Designing a nanobody against Sulfurospirillum cytochrome c

The target is a cytochrome c from Sulfurospirillum, or possibly one domain of it. The site is a helical surface where charged and polar side chains lie alongside an isoleucine and a pair of tyrosines.

Target sequence: MKRFQITMILASLSLVYSLNAAEEIEKINAVVMLNMENGLANIQKGFLYNNMKLVQDGIEQVEKENSTYDNRNAIKAFLPEGKKQMENLAFISSKRIDNAAKEMKYYLSVQQPRKAFSAFSDIVNACTDCHTLVRGW

Starting nanobody: EVQLLESGGGEVQPGGSLRLSCAASGFDIIAYRMSWYRQAPGKQREWVSHISVGGRTDYAESVKGRFTISRDNAKNTLYLQMSSLRAEDTAVYYCARNGGGTPDLLDVWGQGTLVTVKP

Predicted complex (target, then binder):
């Protein structure tokens, strides 16, 4: 009897732990996406109001949040359970974002903001490409 | 392993056309800025063209209107369509990947393919 109760208690604790871990991953991903959106908004606002400090801050925030997706294992953990097979497409989108953000920083450093803004559109396209596949648009 | 392999070079008469190919393996070209460079005998390697992560293209002034860079993401292959070729286009042509965050930091190069435009 004590072994059976201990086994059922351990199985219940494992299920509760697994559900809490899944909920925590969803919360982390939601925060990352909210901070990513704020970074993108600051980039756009910075260009529209000629505030290059705000553009730089937004780029850094996008890079920081995108580092959450810097390898396939990290991406797989954050993908919805029914979409785990999309990990390669999401990884490609993360690399597109990272490389376009680096290009933005370079063009700002050489005072070519039009080319930096073109690279910003590449970031937005990478976001929508992944979201389109994951969400089924 | 990350590799780039050029092909399509050869001899051509002035005014002729060639299409160069660059097959990529070990990475996805859609995620990177990709470039063509060339090196004529006794000259420094010079930039010819690039295609950005988003697919926007740019060209050296000496080749504008004659060369077209493109890519086929499904085949993971970069192309350079060359037309109206001139003797001064004779060079070894290289494809390259930008991996370093600045446009001039190219971290993977192919072996090159020779284009000869006969005088």
């Amino acid at each position: 009897m004590k072994r059976f109760q201990i086994t059922m208690i351990l199985a219940s604790l494992s299920l509760v732990y697994s559900l809490n871990a899944a909920e925590e991953i969803e919360k982390i991903n939601a925060v990352v996406m909210l901070n990513m959106e704020n970074g993108l908004a600051n980039i756009q606002k910075g260009f529209l109001y000629n505030n290059m400090k705000l553009v730089q801050d937004g780029i850094e925030q996008v890079e920081k949040e995108n580092s959450t997706y810097d390898n396939r294992n990290a991406i797989k953990a954050f993908l919805p359970e029914g979409k785990k097979q999309m990990e390669n497409l999401a990884f490609i989108s993360s690399k597109r974002i990272d490389n376009a953000a680096k290009e933005m920083k370079y063009y700002l450093s050489v005072q070519q903001p039009r080319k930096a803004f073109s690279a910003f559109s590449d970031i937005v396209n990478a976001c929508t490409d992944c979201h389109t596949l994951v969400r089924g648009w | 392993e990350v590799q780039l392999l050029e092909s399509g070079g050869g001899e051509v008469q002035p005014g002729g056309s060639l299409r160069l190919s660059c097959a990529a393996s070990g990475f996805d070209i859609i995620a990177y800025r990709m470039s063509w460079y060339r090196q004529a005998p006794g000259k420094q390697r010079e930039w010819v063209s690039h295609i950005s992560v988003g697919g926007r293209t740019d060209y050296a002034e000496s080749v504008k209107g004659r060369f077209t860079i493109s890519r086929d993401n499904a085949k993971n292959t970069l192309y350079l369509q060359m037309s109206s070729l001139r003797a001064e286009d004779t060079a070894v042509y290289y494809c390259a990947r930008n991996g370093g965050g600045t446009p001039d930091l190219l971290d993977v190069w192919g072996q090159g393919t020779l284009v000869t435009v006969k005088p």

All structures and binding outcomes here are predicted by computation, and none has been measured. Residues are numbered sequentially along each chain, not by an antibody scheme, and belong to the nanobody unless marked as the target's. Each candidate is made from, and compared with, the best design so far, called the template.

The starting nanobody uses all three binding loops. CDR1 meets target Ile92, Lys95, Asn99, Glu103 and Tyr107, CDR2 meets target Arg96, Ser118 and Asp122, and CDR3 rests on target Tyr106.

1. Is the candidate with lysine in place of Arg33 and threonine in place of Val53 an improvement over the template? No, predicted binding is on par, and the starting design stays. In CDR1, Lys33 keeps arginine's salt bridge to target Glu103 and its hydrogen bond to target Tyr107. In CDR2, Thr53 lies against target Arg96 as valine does. Conserving charge at one position and branched shape at the other probably explains the even result.

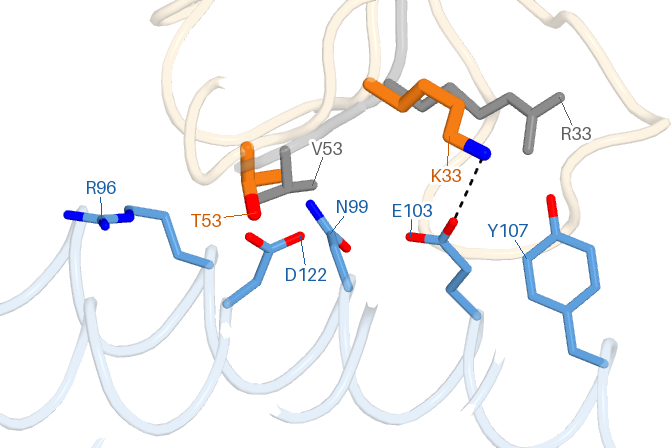
Lysine in place of Arg33 and threonine in place of Val53, with old side chains gray, new ones orange, and target residues, including Arg96, Glu103 and Tyr107, blue. Throughout, dashed lines are the polar contacts of just the one model drawn; the text goes by what most predictions agree on, which may be fewer bonds.

2. Is aspartate in place of Ile30, with arginine in place of both Tyr32 and Gly101, an upgrade? No, it is a severe predicted downgrade. In the template, Ile30 grazes target Ile92 and Arg96, Tyr32 rests on target Asn99, and Gly101 in CDR3 just reaches target Glu103. The candidate cannot be placed reliably on the target, so its contacts are unknown. Putting charges at three uncharged positions so near the interface may be too disruptive.

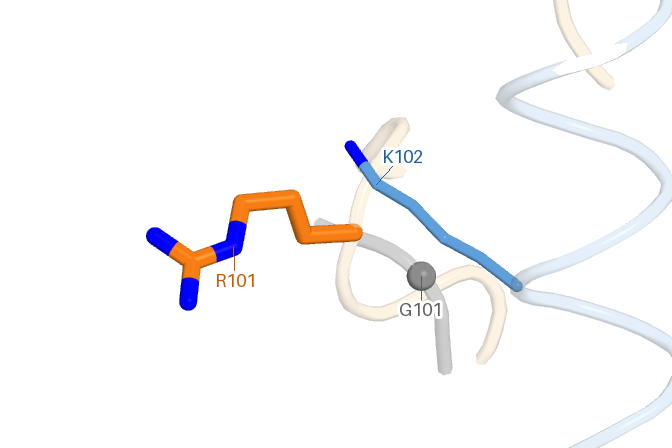
Arginine in place of Gly101 near target Lys102, with the candidate laid onto the template's pose.

3. Would you expect tyrosine in place of Arg33 and phenylalanine in place of Pro103 to destabilise the complex? No, computed stability stays about the same, and the template is kept. Tyr33 trades arginine's salt bridge with target Glu103 for a hydrogen bond and packing, and drops the bond to target Tyr107. Phe103 takes over proline's contact with target Tyr106. Arg56 now pairs with target Glu103, which may compensate for the lost charge.

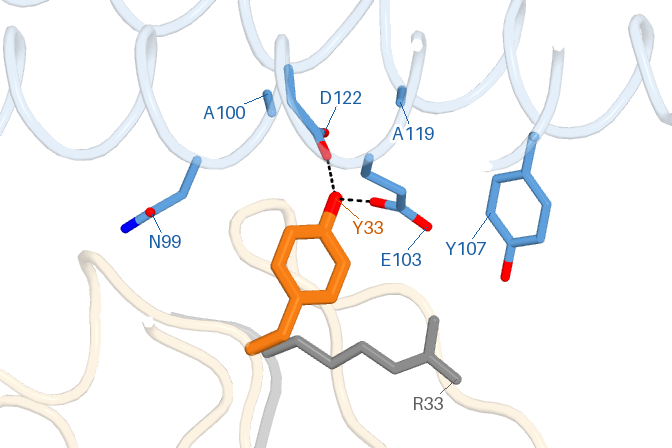
Tyrosine in place of Arg33, with target Asn99, Glu103 and Tyr107.

4. Is binding tighter or looser with tryptophan in place of Tyr32 and isoleucine in place of Ser52? Far looser, by prediction. Tyr32 lies against target Asn99 in the template, while Ser52 in CDR2 brushes target Asp122. No dependable bound arrangement emerges for the candidate. Both substitutions add bulk, and isoleucine removes a hydroxyl beside an acid, so either could be responsible.

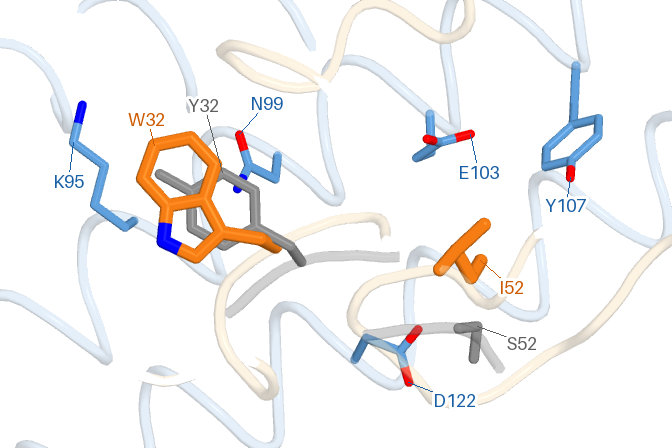
Tryptophan in place of Tyr32 and isoleucine in place of Ser52, with target Lys95, Asn99 and Asp122.

5. Are phenylalanine in place of Thr102 and serine in place of Pro103 tolerated without loss of affinity? No, predicted affinity falls sharply. Both original CDR3 residues sit against target Tyr106, and the candidate has no convincing position on the target. Serine may loosen a loop that proline holds in shape, or phenylalanine may crowd it.

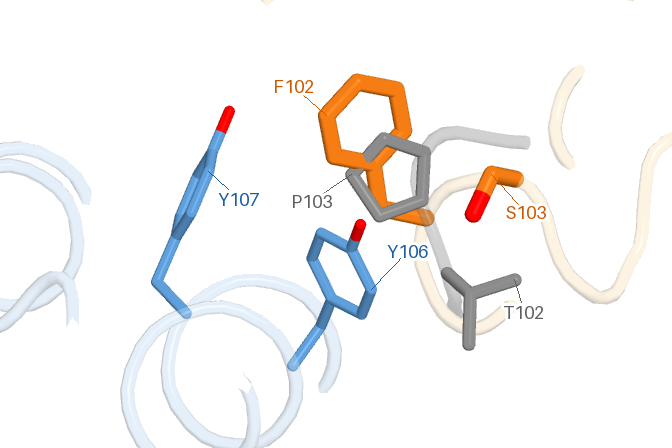
Phenylalanine in place of Thr102 and serine in place of Pro103, with target Tyr106 and Tyr107.

6. Does asparagine in place of Thr102, with glutamate in place of Asp104, improve on the template? Yes, predicted binding improves, and this becomes the template. Asn102 preserves the packing against target Tyr106. Asp104 has no steady partner, whereas Glu104 forms a hydrogen bond to that same tyrosine. Glutamate's extra carbon plausibly supplies the reach, though the two substitutions are not tested apart. The gain comes despite Tyr32 losing its contact with target Asn99.

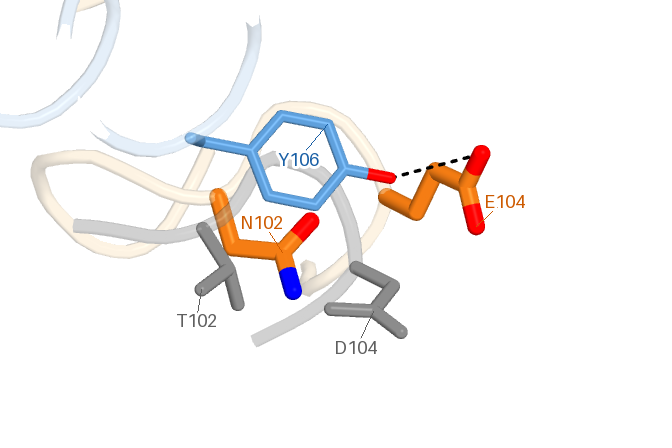
Asparagine in place of Thr102 and glutamate in place of Asp104, with target Tyr106.

7. Is phenylalanine in place of Asp28, with histidine in place of Arg56, an upgrade? No, it is a computed downgrade. In CDR1, Phe28 touches target Ile92 just as aspartate does. In CDR2, Arg56 lies against target Ser118, bonds to its backbone and forms a salt bridge with target Asp122, while the shorter, mostly neutral His56 makes only a hydrogen bond to that acid. Giving up contacts with nothing gained elsewhere may explain the loss.

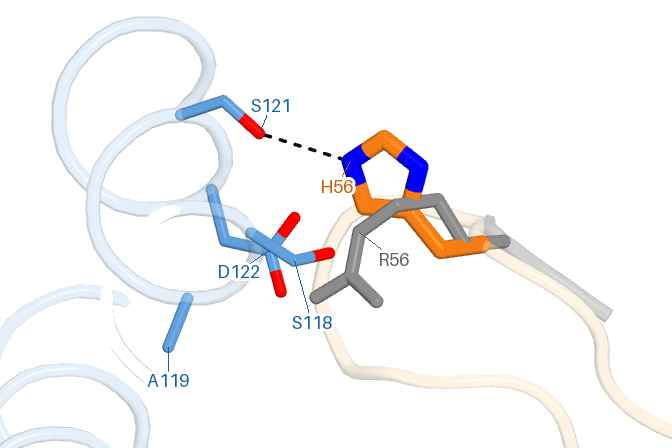
Histidine in place of Arg56, with target Ser118, Ser121 and Asp122.

8. Would you expect valine in place of both Ala31 and Leu106 to destabilise the complex? No, the modelled complex is stabilised, and both substitutions carry forward. Like alanine, Val31 rests on target Lys95 and bonds through its backbone to target Asn99. Position 106 in CDR3 has no lasting target contact before or after. Valine may fill the space beside the target lysine more snugly, but the unchanged contacts do not explain the gain.

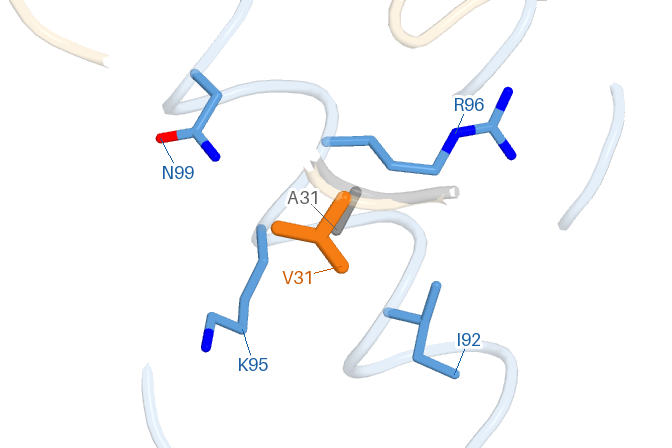
Valine in place of Ala31, with target Ile92, Lys95, Arg96 and Asn99.

9. Is binding tighter or looser with asparagine in place of Ile30 and proline in place of Val53? Looser, according to the prediction. In this template, Ile30 and Val53 both press against target Arg96, but Asn30 and Pro53 only skim it. Arginine offers a long hydrocarbon stem as well as a charge, and uncovering that stem is a likely cost. Proline may also distort CDR2.

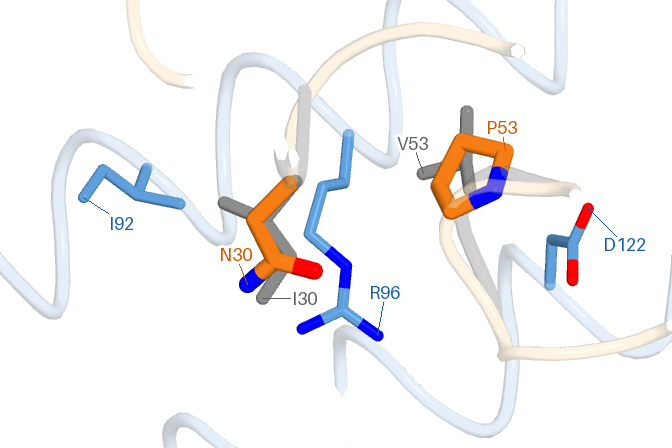
Proline in place of Val53 and asparagine in place of Ile30, with target Ile92, Arg96 and Asp122.

10. Are tyrosine in place of Arg33, asparagine in place of Gly100 and lysine in place of Asn102 tolerated? No, much of the predicted affinity is lost, and no trustworthy complex is modelled. In the template, Arg33 pairs with target Glu103, Gly100 grazes target Asn99, Lys102 and Glu103, and Asn102 meets target Tyr106. Since candidate 3 accommodates Tyr33, suspicion leans toward CDR3, where Asn100 may lack room or the added positive charge may fit poorly.

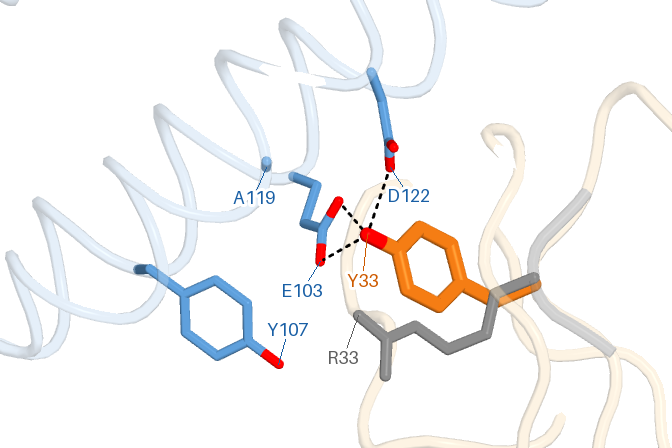
Tyrosine in place of Arg33, with target Glu103, Tyr107 and Asp122.

11. Is the candidate with lysine in place of Ser52 and isoleucine in place of Pro103 an improvement? No, it is a long step backward in predicted binding. The template's Ser52 forms a hydrogen bond with target Asp122, and Pro103 nestles among target Glu103, Tyr106 and Tyr107. The candidate's placement is too uncertain to reveal new contacts. Lysine could in principle pair with the acid, but it may be too long here, and isoleucine cannot restrain the loop as proline does.

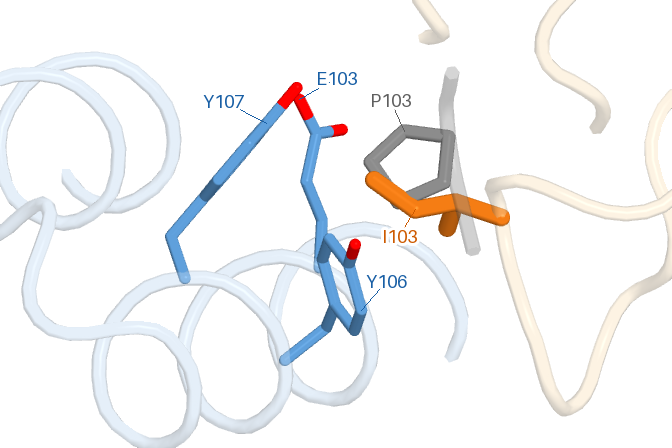
Isoleucine in place of Pro103, with target Glu103, Tyr106 and Tyr107.

12. Is tryptophan in place of Ile30, with glutamine in place of both Val53 and Arg56, an upgrade? Yes, it is a predicted upgrade and the new template. Trp30 extends isoleucine's packing on target Arg96 to target Ile92. Gln53 keeps valine's contact with target Arg96, adds hydrogen bonds to its side chain and backbone, and also leans on target Asp122. Nearby, Val31 gains packing against target Arg96 and Asn99, and Tyr32 returns to the latter.

In exchange, Gln56 loses arginine's bonds to target Ser118, Ser121 and Asp122. The salt bridge from Arg33 to target Glu103 and the bond from Ser52 to target Asp122 also go. A closer fit around target Arg96 appears to outweigh these losses, although no single substitution can claim the credit.

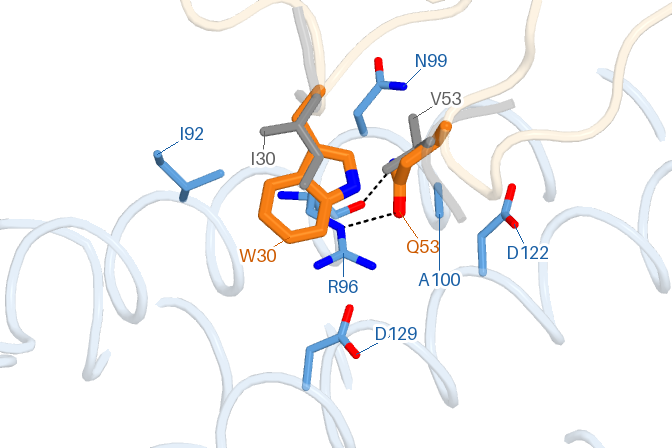
Glutamine in place of Val53 and tryptophan in place of Ile30, with target Ile92, Arg96, Asn99 and Asp122.

13. Would you expect serine in place of Trp30 and alanine in place of Gly54 to destabilise the complex? Yes, the modelled complex is greatly destabilised. Ser30 hardly reaches target Ile92 and Arg96, which tryptophan covers, and Val31 and Tyr32 lose their recently gained packing. In CDR2, Ala54 presses on target Asp122 and Asn125, where glycine only brushes the acid. Several polar contacts return, but they apparently cannot offset the missing ring, or perhaps crowding by the new methyl group.

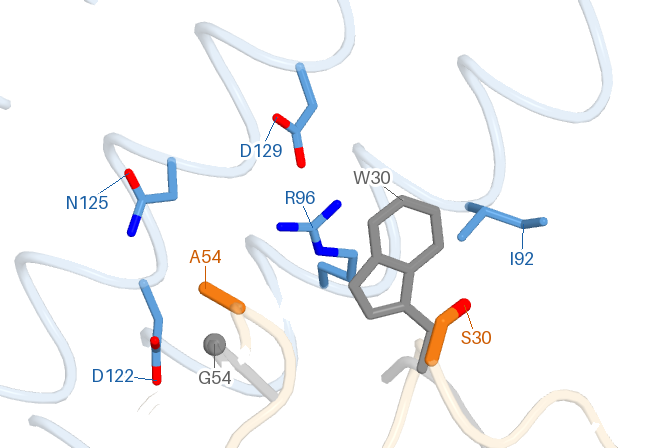
Serine in place of Trp30 and alanine in place of Gly54, with target Ile92, Arg96, Asp122 and Asn125.

14. Is binding tighter or looser with phenylalanine in place of Trp30, glutamate in place of Gly54 and isoleucine in place of Gly101? It is predicted to be far looser, and the nanobody sits differently. Phe30 leaves target Arg96 and lies on target Phe91, Ile92 and Lys95. Glu54 meets target Leu89, and position 101 moves from near target Lys102 and Tyr106 toward target Ser118, Ser121 and Asn125. Repulsion between Glu54 and target Asp122 in the former arrangement is one possible cause of the shift.

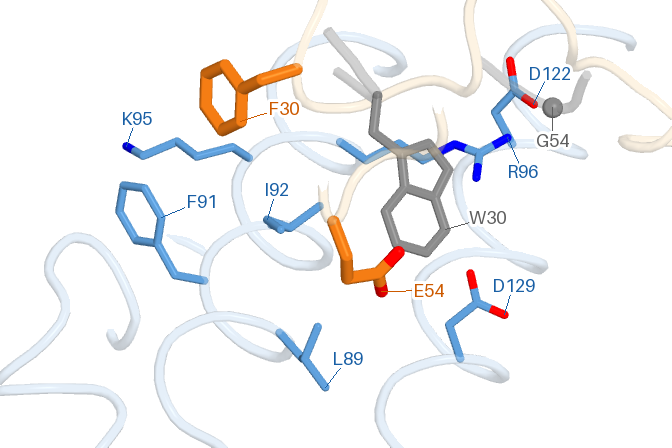
Phenylalanine in place of Trp30 and glutamate in place of Gly54, with target Leu89, Phe91, Ile92, Lys95 and Asp122.

15. Are valine in place of Ile29, asparagine in place of Ser52 and valine in place of Gln53 tolerated? No, computed affinity drops steeply. Position 29 has no steady contact either way, and Asn52 gains only glancing contact with target Ser118 and Asp122. Val53 still touches target Arg96 but cannot make glutamine's hydrogen bonds, and Val31 and Tyr32 lose packing. Those lost bonds are a plausible cause, though the other substitutions may disturb the loops.

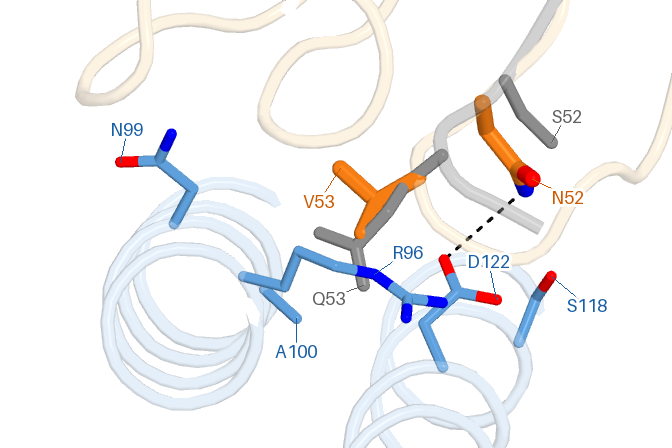
Valine in place of Gln53 and asparagine in place of Ser52, with target Arg96, Ser118 and Asp122.

16. Does the candidate with isoleucine in place of Trp30, alanine in place of Val31 and valine in place of Gln53 improve on the template? No, it is a predicted step backward. Restoring these starting residues costs position 30 its packing on target Ile92, position 31 its packing on target Arg96 and Asn99, and position 53 its hydrogen bonds to target Arg96. Gln56 remains, which suggests that it does not by itself account for the template's advantage.

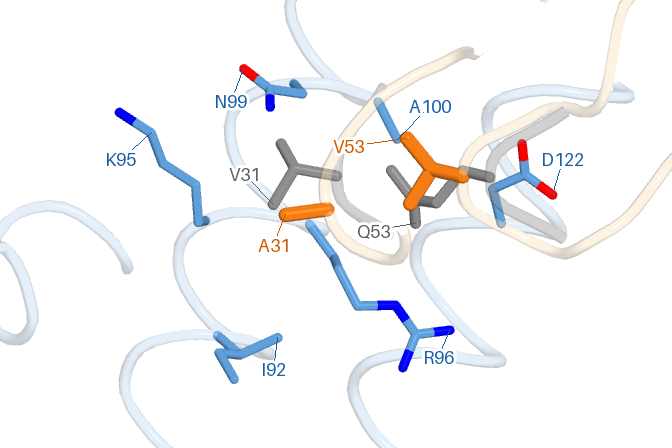
Alanine in place of Val31 and valine in place of Gln53, with target Lys95, Arg96 and Asn99.

17. Is leucine in place of Arg33, with glutamate in place of Gln53, an upgrade? No, it is a large computed downgrade. Leu33 loses arginine's hydrogen bond to target Tyr107 and merely grazes target Glu103. Glu53 lies against target Arg96 and Asn99 without glutamine's hydrogen bonds, and its charge sits close to target Glu103 and Asp122. An acid looks like a natural partner for arginine, but these neighbouring acids probably repel it.

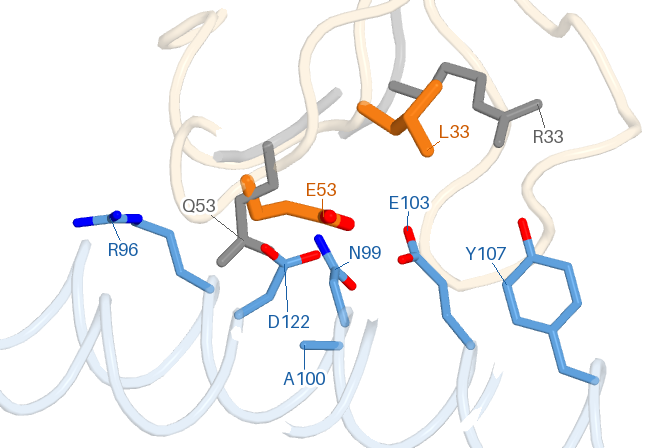
Glutamate in place of Gln53 and leucine in place of Arg33, with target Arg96, Glu103, Tyr107 and Asp122.

The best design overall is candidate 12, which has a confidently modelled interface and is predicted to bind far better than the start. It carries Trp30, Val31, Gln53, Gln56, Asn102, Glu104 and Val106, accumulated through candidates 6, 8 and 12.

Final nanobody: EVQLLESGGGEVQPGGSLRLSCAASGFDIWVYRMSWYRQAPGKQREWVSHISQGGQTDYAESVKGRFTISRDNAKNTLYLQMSSLRAEDTAVYYCARNGGGNPELVDVWGQGTLVTVKP

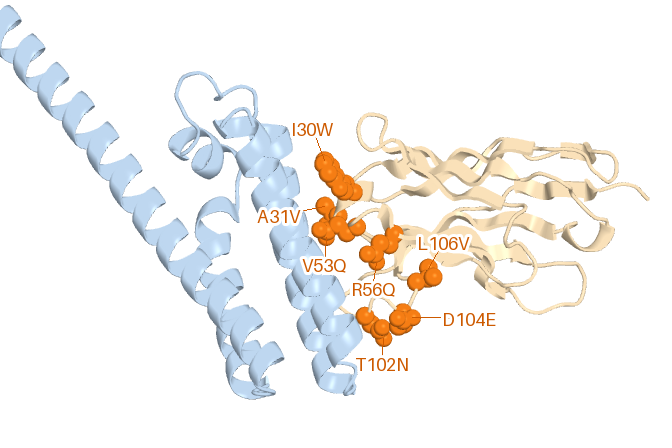
The whole final complex, with the target pale blue, the nanobody pale orange and the side chains that differ from the start as orange spheres.

What does this target want from a binder? Since the substitutions come in groups, each preference is an inference, but the predictions favor a close fit around target Arg96. That means a broad ring such as Trp30 spanning target Ile92 and Arg96, a compact hydrophobic residue such as Val31 against target Lys95, Arg96 and Asn99, and a neutral hydrogen-bonding side chain such as Gln53. Asp28 and Tyr32 flank this cluster on target Ile92 and Asn99. With it in place, the salt bridges from positions 33 and 56 appear dispensable.

At target Tyr106 and Tyr107, the predictions favor packing from Asn102 and Pro103, a hydrogen-bonding side chain at position 33, and a long acid at position 104. In the final model, Glu104 bonds to and rests on target Tyr107 and forms a salt bridge with target Lys115.

The predictions disfavor candidates with small polar residues at position 30, acids at 53 or 54 near target Asp122, larger residues in place of Ser52, Gly54, Gly100 or Gly101, or arginine or tryptophan in place of Tyr32. Replacing Pro103 also looks risky, although one candidate accommodates phenylalanine there.